The target was a bacterial collagen-like protein.

Target sequence: MAGPPGAAGPQGPQGEPGPAGAQGIQGPIGPQGLPGGVLAFADFYALMPPNNAVPVAPGSDVDFPNDGPNGGAQIFRTGADTFNLSAIGVYQVLFQVGVDEAGQLVLTLNSGAGATELAYTVVGRATGTSQIVGLALVQTSVVNSILTVRNPASEPTALTITPLAGGTESVSAHLVITRLA

Starting minibinder: SEKDKQLLKNLKREYKRVQRRLRRFQRQLKADPGDKVAAKKIAILEEQLVIMKEEMEKQEAKIARQQ

Folding the sequences together gives this model.
């Protein structure tokens, strides 16, 4: 995968002869080249209201149902809280989630046999309405692995996802995923 | 089911927590009626409570159908 990919070539030779009058088929538009330096990226976010209005129970995942900028077509949302990492690779994952309670968040990865909490990715904070910010590298071993951001199953408390952690604008959570390798 | 009843109980508890937060900001606005930040926070929490109440009503109806 080179940085500046070329456009797809022109449409090949004609198909079956047919009635006169059809204009030649426009050749496909070539694929957009990947951004230099990274292989793919995507930005997902939540707004309150209405996203995550019901607190996120232990063992449940945070919703990021809105799409921001993306590139490379390898990272995409498959549900409100599920994210497909289509290529086997190494992904940088950043999340920033406004939360009312003391608590923790963890990344999960489903490689086909069910979601597993990736223990090394746990991050939390002890008090007050503020943000939980996590950054980790995730290595996948199968195509189409599914990533989530979870209130760990072992935690005692549901988490209230809120934009009120330092202001009143409605963005309450962000998830940015970048494929590095 | 017992799982459905526990979910409703949890929702009711969290609803009361959000209500307490709303009342705190309502008191702030009463003490300073020009506090536009408090007013915006109140609007956000009111919308959250509407959504949570709708979910609780759905759970109550679900449990009622099981009996």
């Amino acid at each position: 995968m080179a940085g500046p990919p070329g456009a797809a070539g022109p449409q090949g030779p004609q198909g079956e002869p047919g009635p006169a009058g059809a204009q030649g088929i426009q050749g496909p538009i070539g694929p957009q080249g990947l951004p230099g330096g990274v292989l793919a990226f995507a930005d997902f976010y939540a707004l309150m209201p209405p996203n995550n209005a019901v607190p996120v129970a232990p063992g449940s995942d945070v919703d990021f149902p809105n799409d921001g900028p993306n590139g490379g077509a390898q990272i995409f949302r498959t549900g409100a809280d599920t994210f497909n990492l289509s290529a086997i690779g190494v992904y940088q994952v950043l999340f920033q989630v406004g939360v009312d309670e003391a608590g923790q968040l963890v990344l999960t990865l489903n490689s086909g046999a069910g979601a597993t909490e990736l223990a090394y990715t746990v991050v939390g904070r002890a008090t007050g309405t503020s943000q939980i910010v996590g950054l980790a590298l995730v290595q996948t071993s199968v195509v189409n692995s599914i990533l989530t951001v979870r209130n760990p199953a072992s935690e005692p408390t549901a988490l209230t996802i809120t934009p009120l952690a330092g202001g009143t604008e409605s963005v309450s959570a962000h998830l940015v995923i970048t494929r590095l390798a | 089911s017992e799982k459905d009843k526990q979910l409703l109980k949890n929702l009711k508890r969290e609803y009361k927590r959000v209500q307490r937060r709303l009342r705190r900001f309502q008191r702030q606005l009463k003490a300073d009626p020009g506090d536009k930040v408090a007013a915006k926070k109140i609007a956000i929490l009111e919308e959250q409570l509407v959504i949570m109440k709708e979910e609780m009503e759905k759970q109550e109806a679900k449990i009622a159908r099981q009996q």

All structures, and every call on whether a mutation strengthened, weakened or preserved binding, were computed rather than measured.

Round 1 tried L11->V and K40->R. Judged against the starting design, the first reference, the variant's predicted hold was neither firmer nor looser. On binder helix 1, the shorter V11 only grazed target V54. On helix 2, R40 stayed against target T168 but exchanged a salt bridge to E169 for a hydrogen bond to S170, perhaps an even trade. Neither mutation was kept.

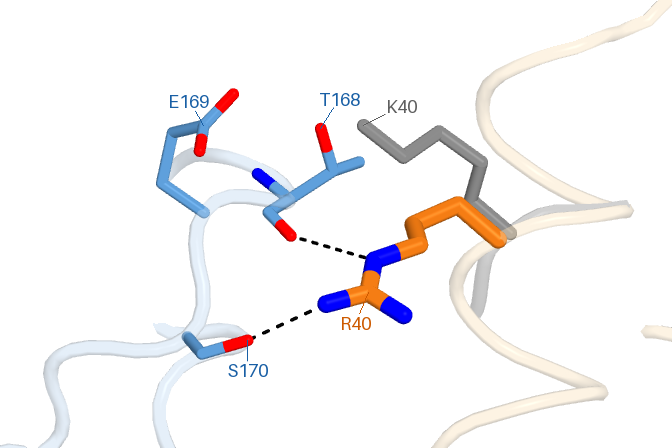
K40->R beside target T168, E169 and S170, with the old side chain gray, the new one orange and target residues blue. Dashes in these pictures mark polar contacts in a single prediction; the description keeps to bonds found in a majority of the models.

Round 2 paired N10->D with E14->Y, and the computed binding call was an improvement. Binder position 10 had no steady contact either way. E14 had lain against target P55, close to the like charge of target E101. Tyrosine kept that packing and added target A158, so less repulsion and more packing plausibly helped. This variant became the reference.

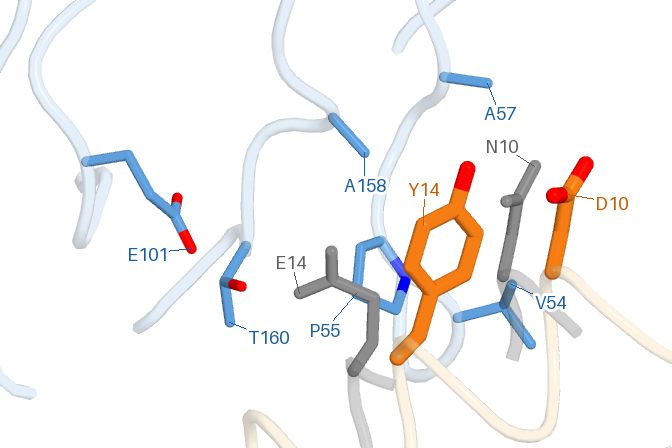
E14->Y and N10->D, with target P55, E101 and A158.

When round 3 introduced R17->K and E47->L, binding was predicted to weaken. Lysine preserved the salt bridge to target E101 but lost arginine's hydrogen bonds to target T160 and the A158 backbone, suggesting that one amine could not replace the branched guanidinium group. L47 still touched target P49, while binder K40 lost its bridge to target E169. The reference stood.

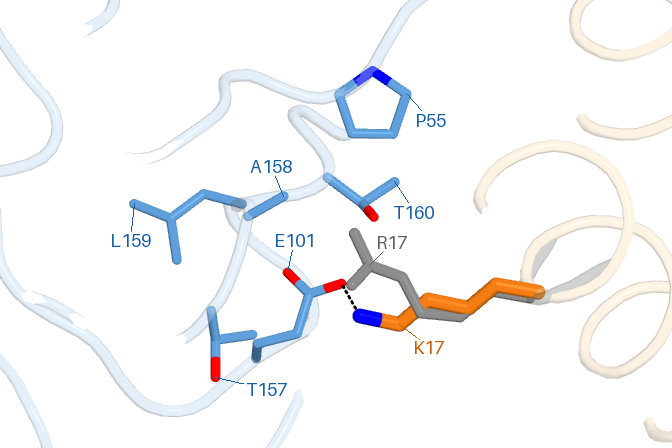
R17->K near target E101, A158 and T160.

Round 4 combined R17->Y, K41->L and M52->D, and the modelled hold was far looser than the reference's. No reliable pose emerged, so new contacts could not be read. The mutations removed the arginine paired with target E101, replaced a lysine lying on target L164 and T168, and put a charge where methionine had met target P55. Any of these could have hurt, and all were dropped.

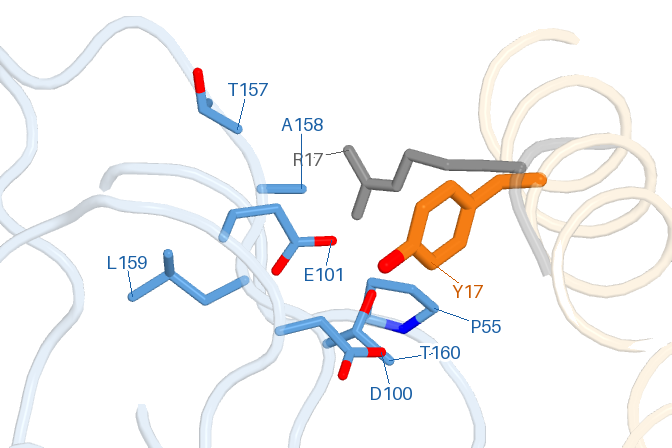
R17->Y laid onto the reference pose, near target E101, A158 and T160.

For R17->I, K41->Y and I51->F in round 5, the computed call was much weaker binding. The binder again could not be placed with confidence. Isoleucine could not supply R17's polar bonds, and the rings may have been too bulky where K41 had met target L164 and T168, and I51 had met target P50 and A53. None was retained.

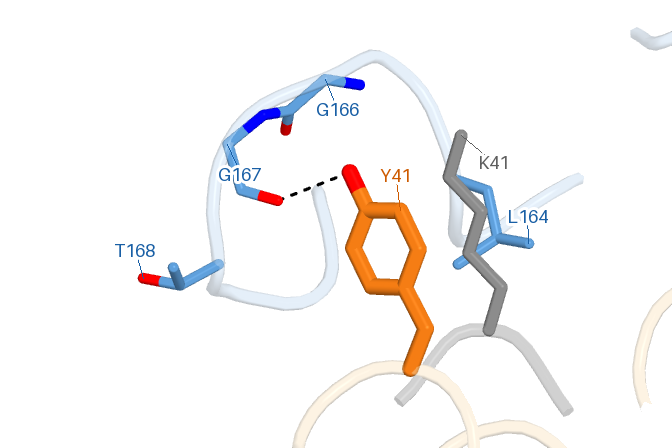
K41->Y beside target L164, G167 and T168.

With I44->L, Q48->Y and M52->L introduced in round 6, binding was expected to fall sharply. In the reference, I44 touched target P49 and P163, Q48 lay on target M48 and A53 and bonded to the A53 backbone, and M52 touched target P55. Reshaping all three may have spoiled the fit of helix 2, but there was no dependable pose to show how. The reference was unchanged.

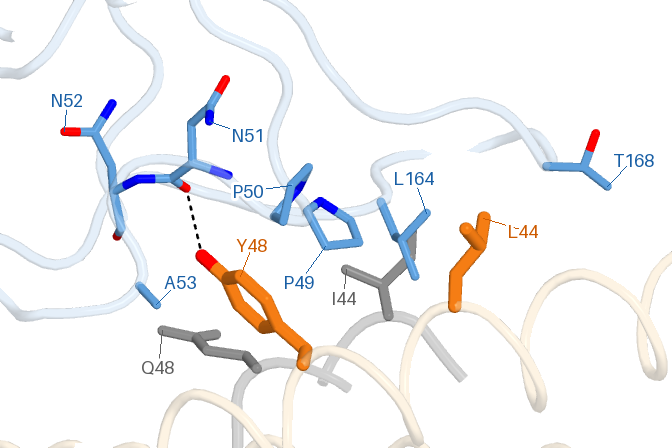
Q48->Y and I44->L, with target P49, A53 and L164.

Round 7 tried K41->E and E47->D, whose predicted grip was far looser than the reference's. The pose was uncertain. Both replacements were shorter and acidic, offering less hydrocarbon where K41 had rested on target L164 and T168, and E47 on target P49. Poorer packing was one possible cause, and the pair was discarded.

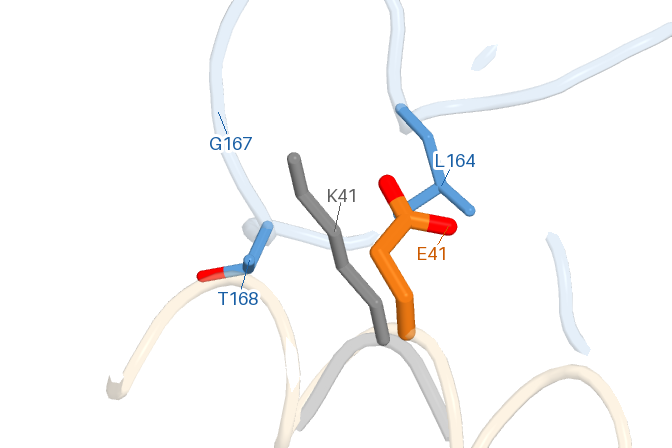
K41->E laid onto the reference pose, beside target L164, G167 and T168.

Round 8 made K40->M and I51->V, and the computed call was a large loss. Methionine could not reproduce the salt bridge to target E169, and valine had less reach toward target P50 and A53. Without a trustworthy pose, both explanations remained inferences. Neither mutation went forward.

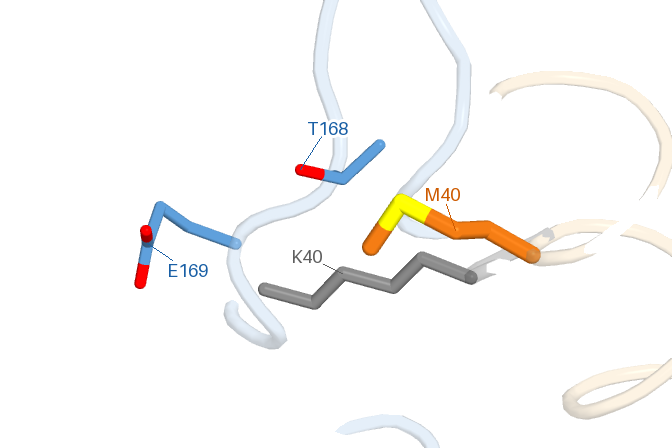
K40->M beside target T168 and E169.

When R21->M and K40->M were introduced in round 9, binding was predicted to weaken greatly. The original residues had formed salt bridges with target D100 and E169, respectively. No convincing placement was found once both were neutral, which suggested that these charges helped orient the helices. The reference stayed.

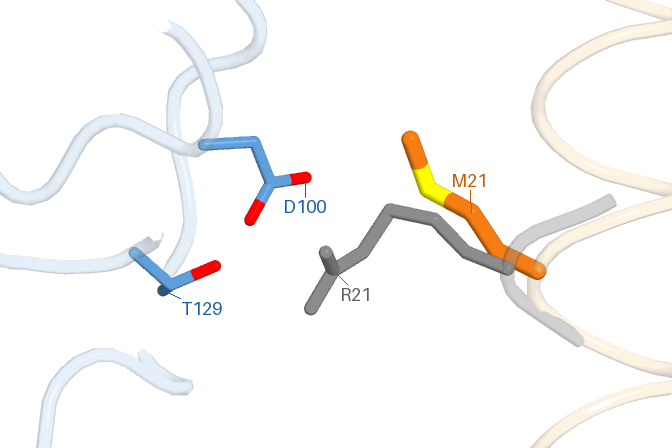
R21->M laid onto the reference pose, near target D100 and T129.

Round 10 combined Y14->V, Q48->W and M52->L. Against the reference, the predicted hold was far firmer. W48 kept the hydrogen bond to the backbone of target A53 and spread across target T160, T162 and P163. An indole offers both a broad face and an NH donor, which probably suited these loops. V14 sat on target P55 and T160, L52 only brushed target A53, and binder R13 gained a salt bridge to target E101. The contributions were not separable, and all three mutations entered the new reference.

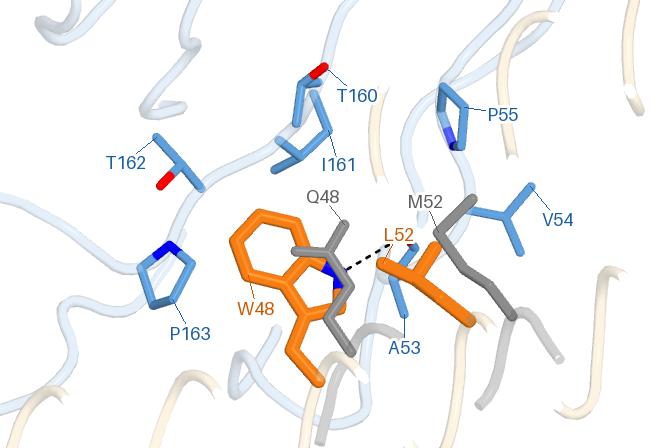
Q48->W and M52->L, with target A53, T160, T162 and P163.

For V37->K, W48->Y and E55->P in round 11, the computed call was far weaker binding. Binder positions 37 and 55 still touched target T168 and V54, respectively. Y48 retained target A53 and P163 but lost the backbone hydrogen bond and the packing on T160 and T162. That was the clearest structural loss, though the other mutations could have contributed. The set was rejected.

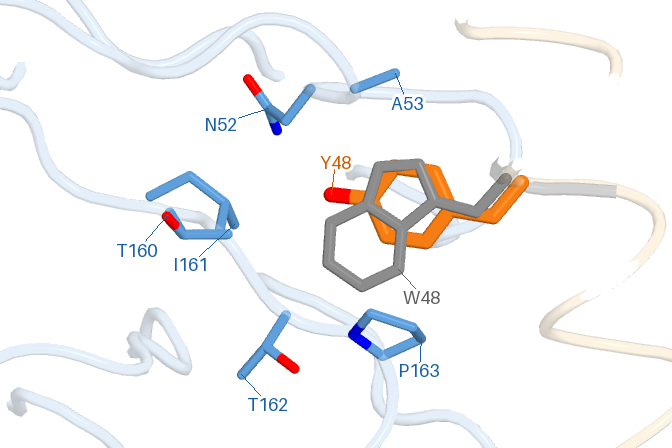
W48->Y among target A53, T160, T162 and P163.

With Q28->E and W48->Y in round 12, binding was expected to weaken. Binder position 28 had no stable target contact before or after. Tyrosine again reached only target A53 and P163, without the hydrogen bond, strengthening the inference that this site preferred tryptophan. The reference kept Q28 and W48.

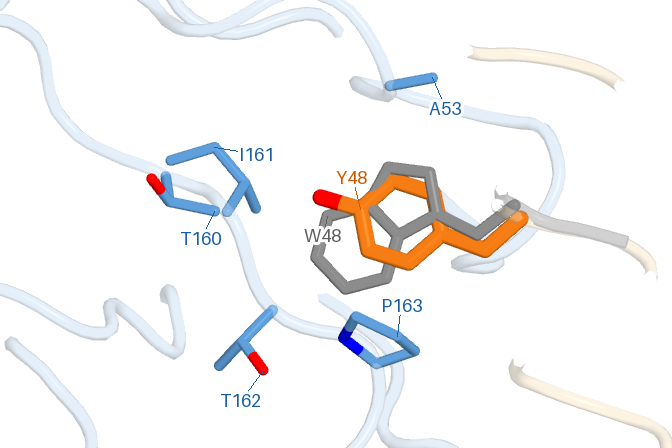
W48->Y with target A53 and the stretch from T160 to P163.

Round 13 tried R17->L and E55->D, and the modelled hold was much looser than the reference's. R17 had bridged both target D100 and E101 and hydrogen-bonded to T160, whereas leucine merely rested against D100. The shorter D55 nearly lost contact with target V54. Removing a positive partner from the acidic pair seemed the likelier cost. Both mutations were dropped.

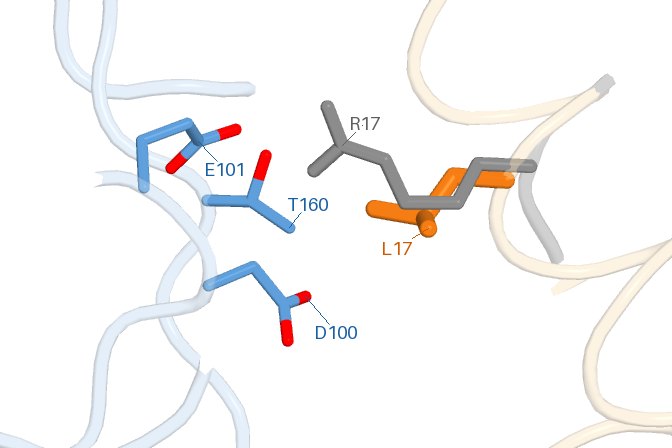
R17->L beside target D100, E101 and T160.

Round 14 paired R13->K with W48->F, and the computed call was a steep decline. K13 kept its charge but lost the salt bridge to target E101. F48, with no side-chain donor, touched target A53 and P163 but gave up the hydrogen bond and the contacts with T160 and T162. Similar chemistry apparently did not ensure a similar fit, and the reference remained.

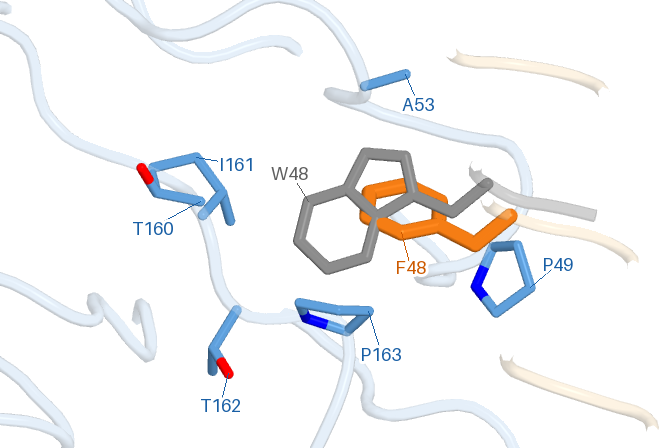
W48->F among target A53, T160, T162 and P163.

When round 15 introduced E47->I and E55->P, binding was predicted to improve. The partners stayed the same: I47 lay on target P49, and binder P55 on target V54. Nonpolar side chains may have suited these surfaces better than glutamates, and binder R13 gained a hydrogen bond to the backbone of target A158. Proline usually strains a helix, however, and the contacts did not fully explain the gain. Both mutations joined the reference.

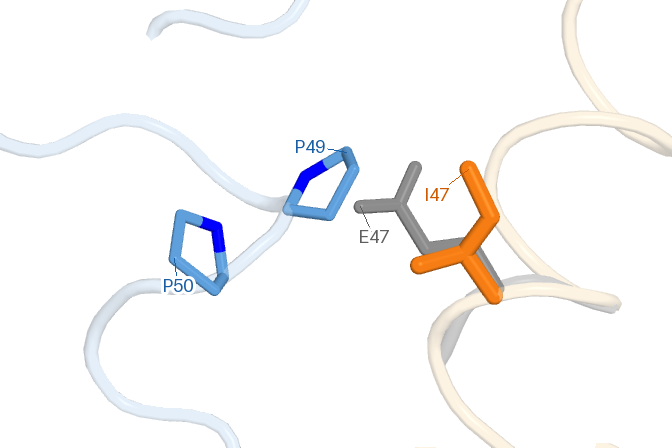
E47->I beside target P49 and P50.

Round 16 tried R13->K and V37->K. Compared with the new reference, the predicted hold was far looser. K37 still touched target T168, but K13 lost both the bridge to target E101 and the bond to the A158 backbone. Binder I44 also left target P163. As in round 14, lysine seemed to lack arginine's reach, although it was never tested alone. Neither mutation was kept.

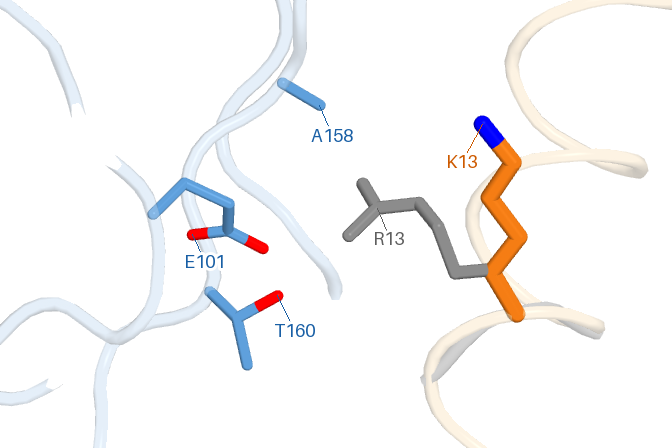
R13->K near target E101, A158 and T160.

For V14->A and I44->L in round 17, the computed call was greatly weakened binding. L44 preserved the contacts with target P49 and P163, while A14 kept target P55 but no longer reached T160. The neighbouring binder R13 lost its bonds to target E101 and A158, so valine's bulk may have helped seat that part of helix 1. The reference stood.

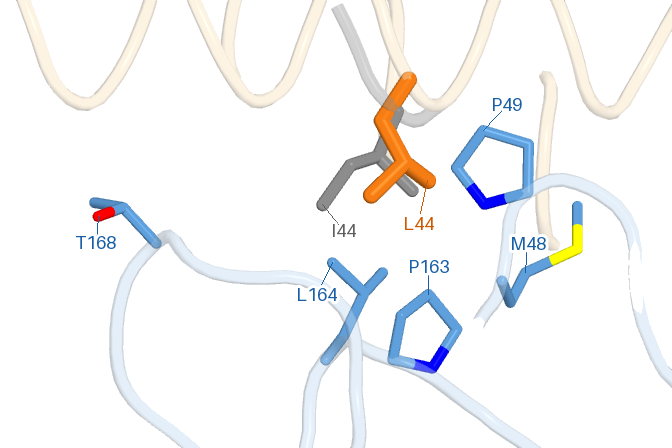
I44->L among target P49, P163 and L164.

With binder mutations L7->F, R17->D and P55->E in round 18, binding was expected to drop steeply. L7 had only skimmed target V54, and F7 now met target A57 and A158, while E55 stayed on V54. D17 lost all of arginine's steady contacts, plausibly repelled by target D100 and E101. The pose shifted, binder L11 left target V54, and binder V14 left target T160. The variant was set aside.

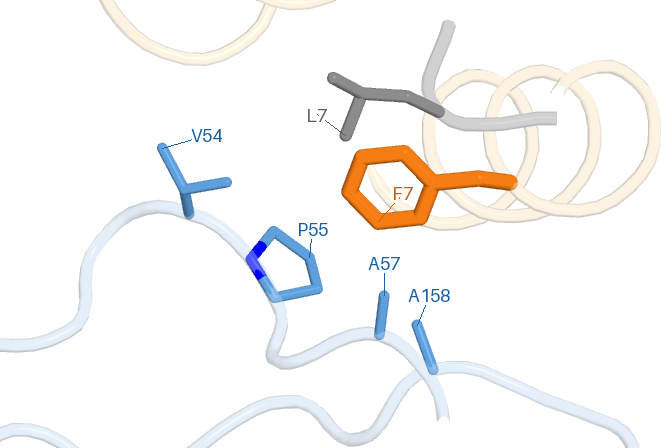
L7->F with target V54, P55, A57 and A158.

The best design overall was the round 15 variant, predicted to bind far better than the start and modelled with a confident interface. Its net mutations were N10->D, E14->V, E47->I, Q48->W, M52->L and E55->P.

Final sequence: SEKDKQLLKDLKRVYKRVQRRLRRFQRQLKADPGDKVAAKKIAILEIWLVILKEPMEKQEAKIARQQ

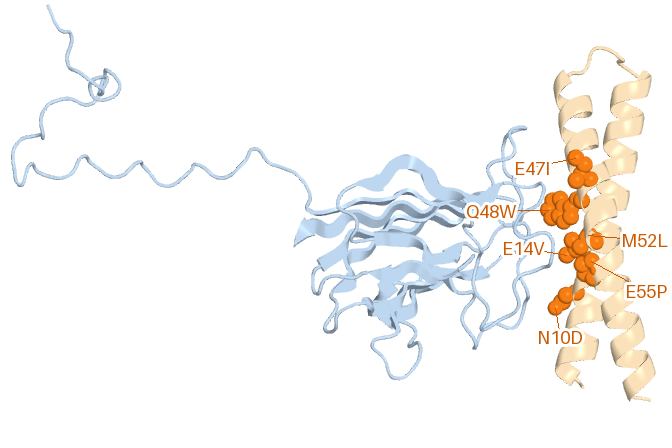
The final complex, with the target pale blue, the binder pale orange and side chains that differ from the start as orange spheres.

On helix 1, the predictions favored arginines at 13, 17 and 21 facing the target's acidic D100 and E101, where they combined salt bridges with hydrogen bonds to nearby residues. Beside them, position 14 did best with an uncharged side chain large enough to reach target P55 and T160, as valine did, while L11 covered target V54.

On helix 2, they favored tryptophan at 48, bonding to the backbone of target A53 and packing against T160 and T162. Around it, the nonpolar binder residues I44, L45, I47, I51 and P55 covered the target's proline-rich loops, and K40 supplied a positive partner for target E169.

The predictions disfavored variants with lysine at binder position 13 or 17, neutral or acidic residues at 17, alanine at 14, smaller rings at 48, methionine at 21 or 40, or replacements for K41. Every round changed several residues together, so these preferences were inferred from combinations, with the strongest support where the same contacts were lost repeatedly, at R13, R17 and W48.